User: The target is a DUF1488 domain-containing protein from Parashewanella.

Target sequence: MNQSVIFTDSLEFNTKQNTIKFTAQSMGVDIPCYISTKQLSALLNEKVEPEKAMEVAESFRFDIEEHFEEKIDAEEFDENGAVFY

Starting antibody Fv, heavy chain (HC) and light chain (LC), each numbered sequentially: VH: EVQLQESGPSLVKPSQTLSLTCSVTGDSIKIYLLSWIRKFPGNKLEYMGYILSSGKTNYHPSLKSRISITRDTSKNQYYLQLNSVTTEDTATYYCARDLIRYWGQGTSVTVSS VL: DIVLTQSPATLSVTPGDSVSLSCRASQSIGTRLHWYQQKSHESPRLLIKYASTLLSGIPSRFSGSGSGTDFTLSINSVETEDFGMYFCQQSRTLPLTFGGGTKLEIK

All structures and binding outcomes here are computed predictions, untested by experiment.

The first step combines HC S54N, LC G30F and LC S91L. What happens?

Model: Predicted affinity increases, and this becomes the current lead. HC N54, in CDR-H2, hydrogen-bonds to the backbone of target L43, which serine only grazed. LC F30 reaches target I6, while LC L91 loses most of serine's contact with target F62. No single mutation can take the credit.

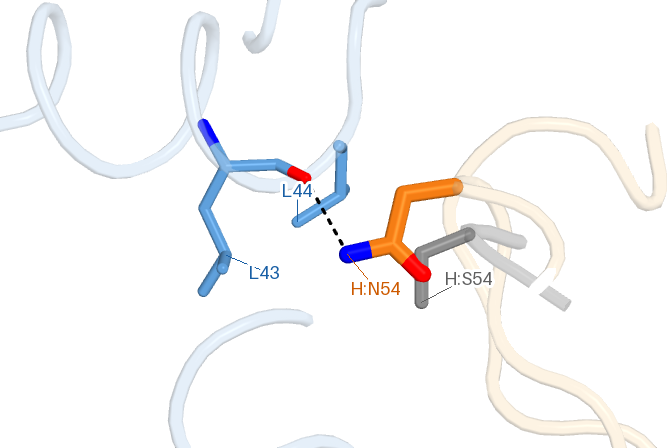
HC S54N beside target L43 and L44, with the old side chain gray, the new one orange and target residues blue. Only one of the repeated predictions is pictured each time, with dashes for its possible hydrogen bonds; the discussion ignores those that don't recur across predictions.

User: What does HC L99W do in CDR-H3?

Model: It is predicted to improve binding and is kept. Leucine only brushed target S59, whereas tryptophan rests against target F62 and hydrogen-bonds to the E58 backbone. These gains seem to outweigh the loss of CDR-H2's hydrogen bonds to target L43 and L44.

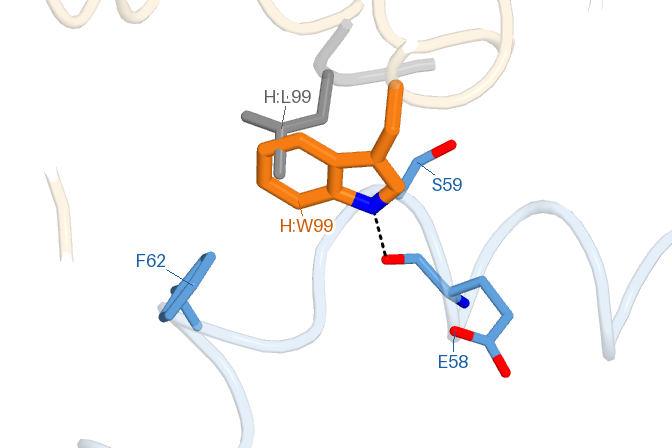
HC L99W with target E58, S59 and F62.

User: And LC F30Q, in CDR-L1?

Model: Predicted affinity is about the same, so the current lead stays. Phenylalanine touched I6 and T8 in a target loop, and glutamine keeps only I6. An aromatic ring appears unnecessary here.

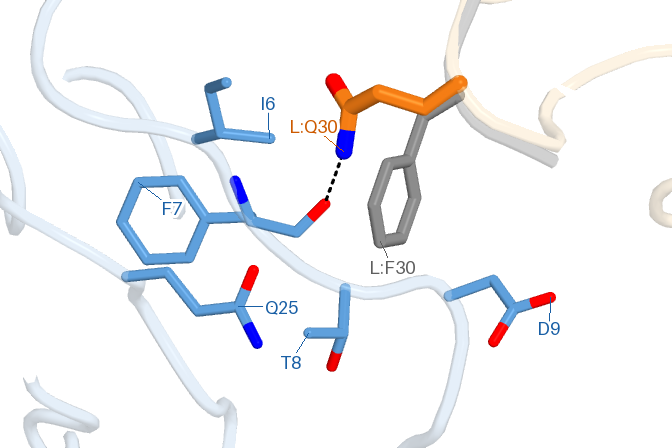
LC F30Q with target I6, F7, T8, D9 and Q25.

User: How does HC L33F fare in CDR-H1?

Model: It is a poorer predicted binder and is dropped. Both side chains touch S59 on a target helix, but the backbone hydrogen bond to that serine disappears. The bulkier ring may hold the loop too far away.

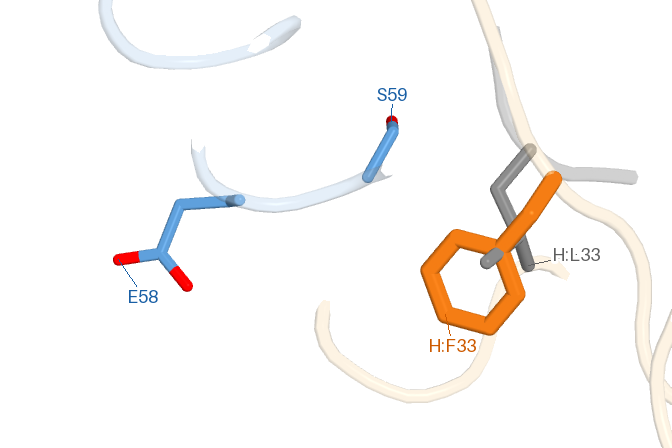
HC L33F with target E58 and S59.

User: What about HC N54F?

Model: This is expected to hurt, so asparagine stays. It lay against target F60, while phenylalanine shifts to L44 and N45. HC S53 regains its hydrogen bond to target L44, but LC Y50 loses one to target R61. The contacts don't clearly explain the decline.

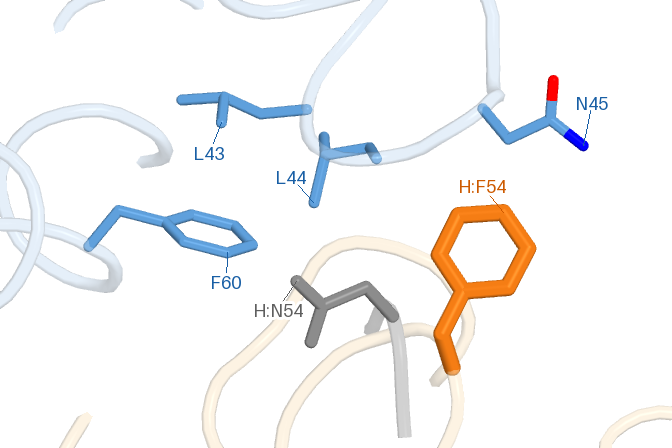
HC N54F with target L43, L44, N45 and F60.

User: Suppose HC L33Y and HC L52F go in together?

Model: Predicted affinity is far lower, and both are discarded. The leucines sat against target S59 and F60, respectively, but the variant cannot be placed reliably on the target. Crowding by the rings is plausible, though neither can be blamed alone.

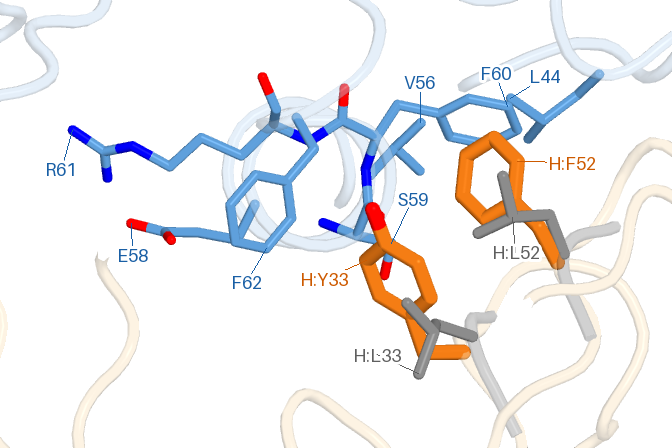
HC L33Y and HC L52F laid onto the earlier design's pose, with target L44, V56 and E58 through F62.

User: What comes of HC W99T with LC R32H?

Model: The pair is predicted to impair binding and is not kept. Threonine loses tryptophan's hold on target E58 and F62. Histidine hydrogen-bonds to the target F7 backbone and removes a positive charge near target R61, but gives up arginine's salt bridge to target E65. Either loss could matter.

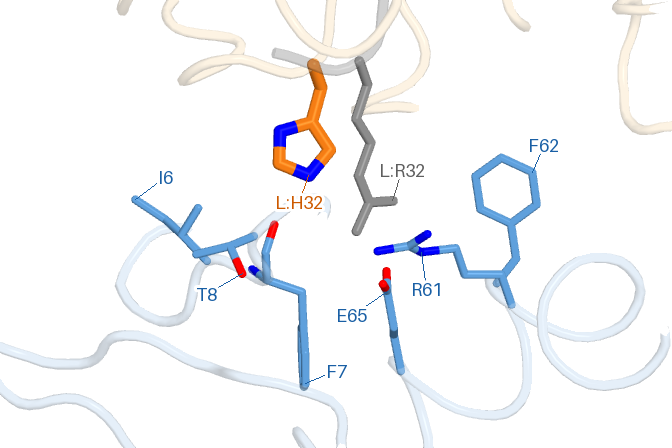
LC R32H with target I6, F7, T8, R61, F62 and E65.

User: Does LC F30N change anything?

Model: Predicted affinity is essentially unchanged, and the current lead stands. Like glutamine, asparagine keeps target I6 and loses T8, while LC R32 gains a salt bridge to target D9. The position seems tolerant.

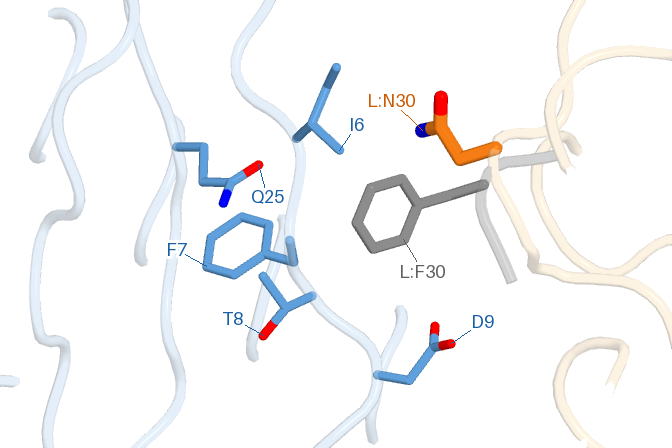
LC F30N with target I6, F7, T8, D9 and Q25.

User: What if HC N54S restores the starting serine?

Model: Predicted affinity decreases, so the reversion is dropped. Asparagine touched target F60, but the serine variant's position is too uncertain to read contacts from. With phenylalanine also poorer, asparagine's intermediate size and polar amide may be what suits this spot.

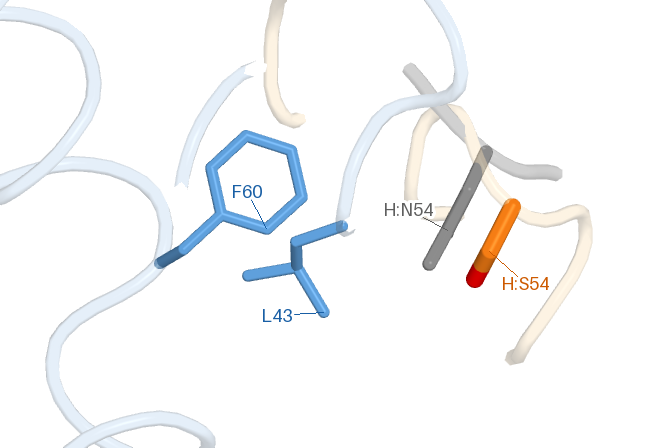
HC N54S with target L43 and F60.

User: How about HC L33G plus LC L94P?

Model: This is a much poorer predicted binder and is set aside. HC L33 met target S59, and LC L94, in CDR-L3, met target F62. No dependable binding arrangement emerges for the variant. Glycine removes a side chain and proline constrains the backbone, so either could unsettle the fit.

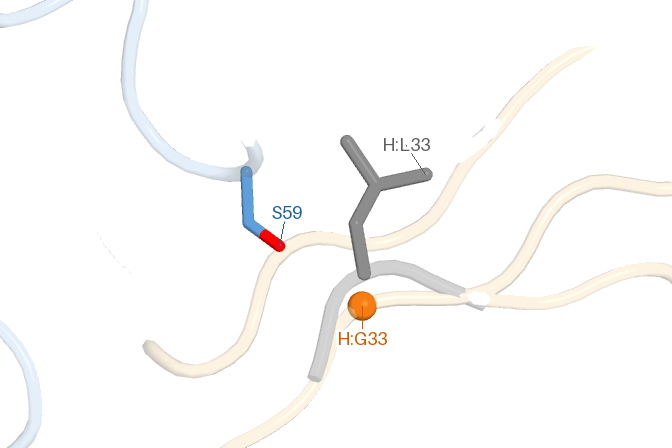
HC L33G laid onto the earlier design's pose, with target S59.

User: What is the effect of LC Y50G in CDR-L2?

Model: It is expected to help and joins the current lead. Tyrosine touched target D9 and hydrogen-bonded to E58 and R61. Glycine instead bonds to D9 through its backbone, framework LC K49 forms a salt bridge with D9, and LC R32 gains a hydrogen bond to the target F7 backbone. Removing the ring probably lets this target loop settle closer.

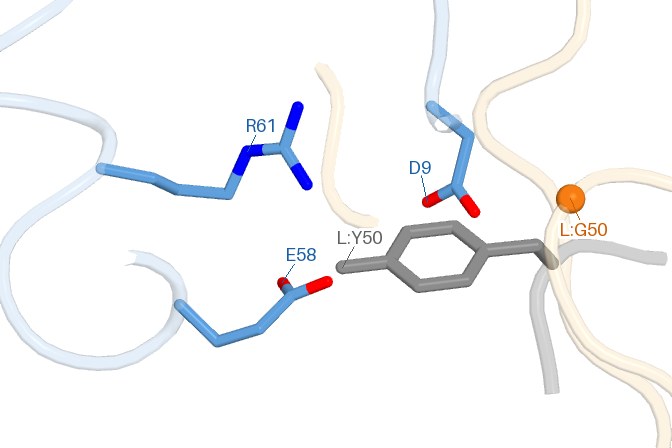
LC Y50G with target D9, E58 and R61.

User: And HC S53G?

Model: Predicted affinity is higher, so it is carried forward. Serine only skimmed target L44 and F60, and glycine just grazes L44. Its neighbour HC N54, however, recovers the hydrogen bond to the target L43 backbone and leans on L44. Glycine may give the loop room or flexibility to position that asparagine.

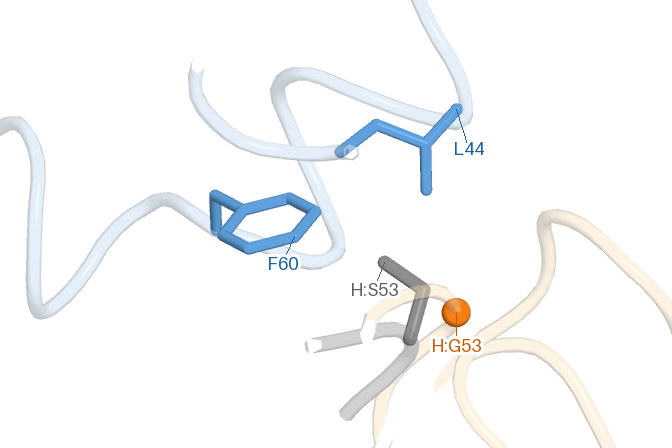
HC S53G with target L44 and F60.

User: What happens with HC W99R, LC T93Y and LC L94Y together?

Model: They are predicted to impair binding sharply, and none is kept. Arginine forms a salt bridge with target E58, but loses tryptophan's contact with F62 and sits near the like-charged R61. LC Y93 makes no lasting contact, and LC Y94 still meets target F62. HC R97 also loses its salt bridge to target E55. Charge repulsion may contribute, but the mutations cannot be separated.

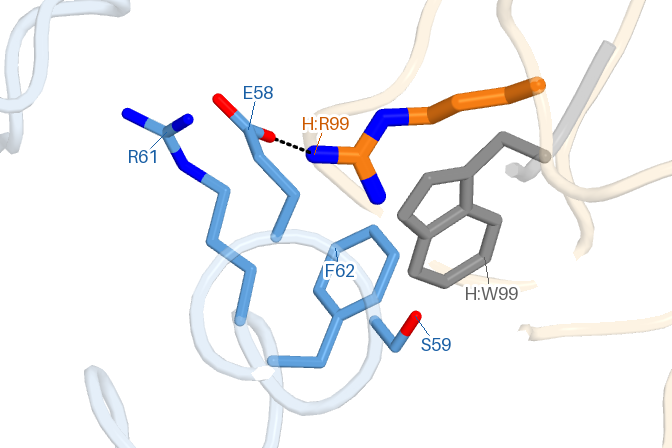
HC W99R with target E58, S59, R61 and F62.

User: How does HC L33V compare?

Model: Predicted affinity holds about level, so leucine stays. Valine keeps the contact with target S59 and makes the backbone hydrogen bond, which had lapsed in the current lead, while salt bridges to target K52 and E55 are lost elsewhere. A modest aliphatic side chain seems sufficient.

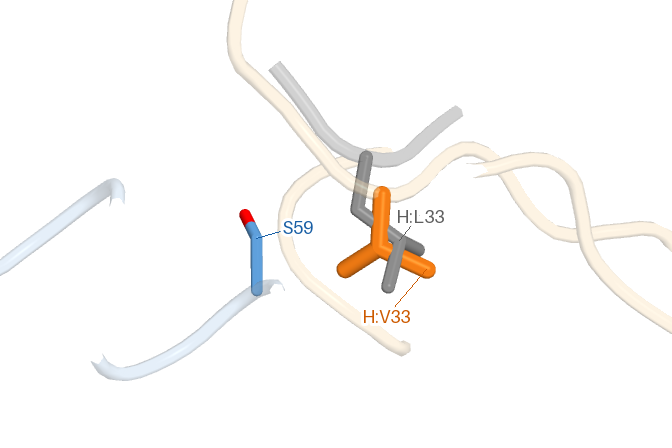
HC L33V with target S59.

User: What about HC W99L with LC F30G, both starting residues?

Model: The result is a better predicted binder and becomes the current lead. Leucine gives up the hydrogen bond to target E58 but lies against R61 and F62. Glycine sheds nearly all of phenylalanine's contacts around target I6. Meanwhile, HC L33 and HC Y50 reach target F62, and HC I31 gains a backbone hydrogen bond to target S59. Neither reversion is isolated, but tryptophan's earlier advantage may have depended on surroundings that have since changed.

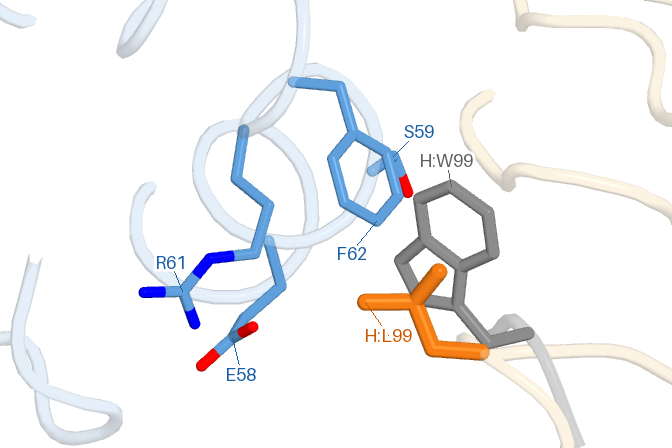
HC W99L with target E58, S59, R61 and F62.

User: And HC Y50L, in CDR-H2?

Model: Predicted affinity decreases steeply, so tyrosine stays. Its ring lay against target F62, with which leucine makes no stable contact. HC L33 also loses F62, and HC K30 loses its salt bridge to target E46. The ring probably helps organize the binder around F62.

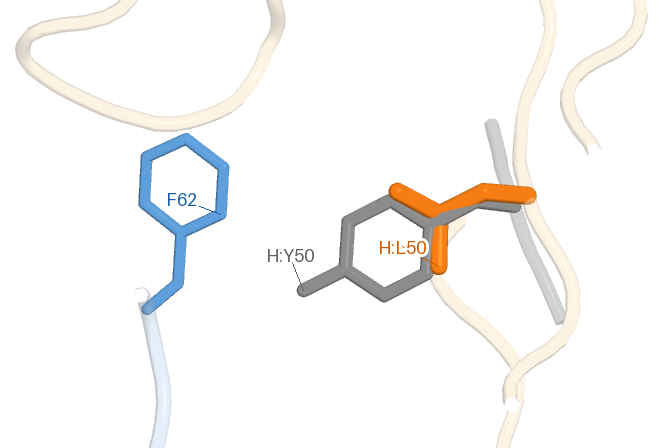
HC Y50L with target F62.

User: Which design is best overall, and what does this target want?

Model: The best carries HC S53G, HC S54N, LC Y50G and LC S91L, and its predicted affinity is far higher than the starting design's.

Final sequence: VH: EVQLQESGPSLVKPSQTLSLTCSVTGDSIKIYLLSWIRKFPGNKLEYMGYILGNGKTNYHPSLKSRISITRDTSKNQYYLQLNSVTTEDTATYYCARDLIRYWGQGTSVTVSS VL: DIVLTQSPATLSVTPGDSVSLSCRASQSIGTRLHWYQQKSHESPRLLIKGASTLLSGIPSRFSGSGSGTDFTLSINSVETEDFGMYFCQQLRTLPLTFGGGTKLEIK

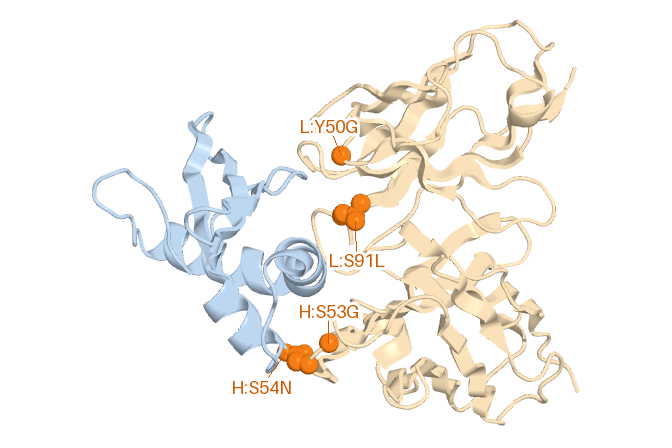
The final complex, with the target pale blue, the binder pale orange and side chains differing from the start as orange spheres.

The predictions favor surrounding target F62 with an aromatic ring at HC Y50 and hydrophobic side chains at HC L33, HC L99, LC L94 and LC L96. HC 33 suits leucine or valine against target S59, and HC L52 covers target F60. Glycine at HC 53 with asparagine at HC 54 suits the backbone near target L43, while glycine at LC 50 appears to open access to target D9.

Positive residues meet the target's acidic side chains: HC K30 with E46, HC K56 with D63, LC R32 with E65 and LC K49 with D9, though none was tested alone. LC 30 tolerates several residues.

The predictions argue against an aromatic ring at HC 33, serine or phenylalanine at HC 54, and leucine at HC 50. Threonine or arginine at HC 99 also looks unfavorable, although each appeared only alongside other mutations.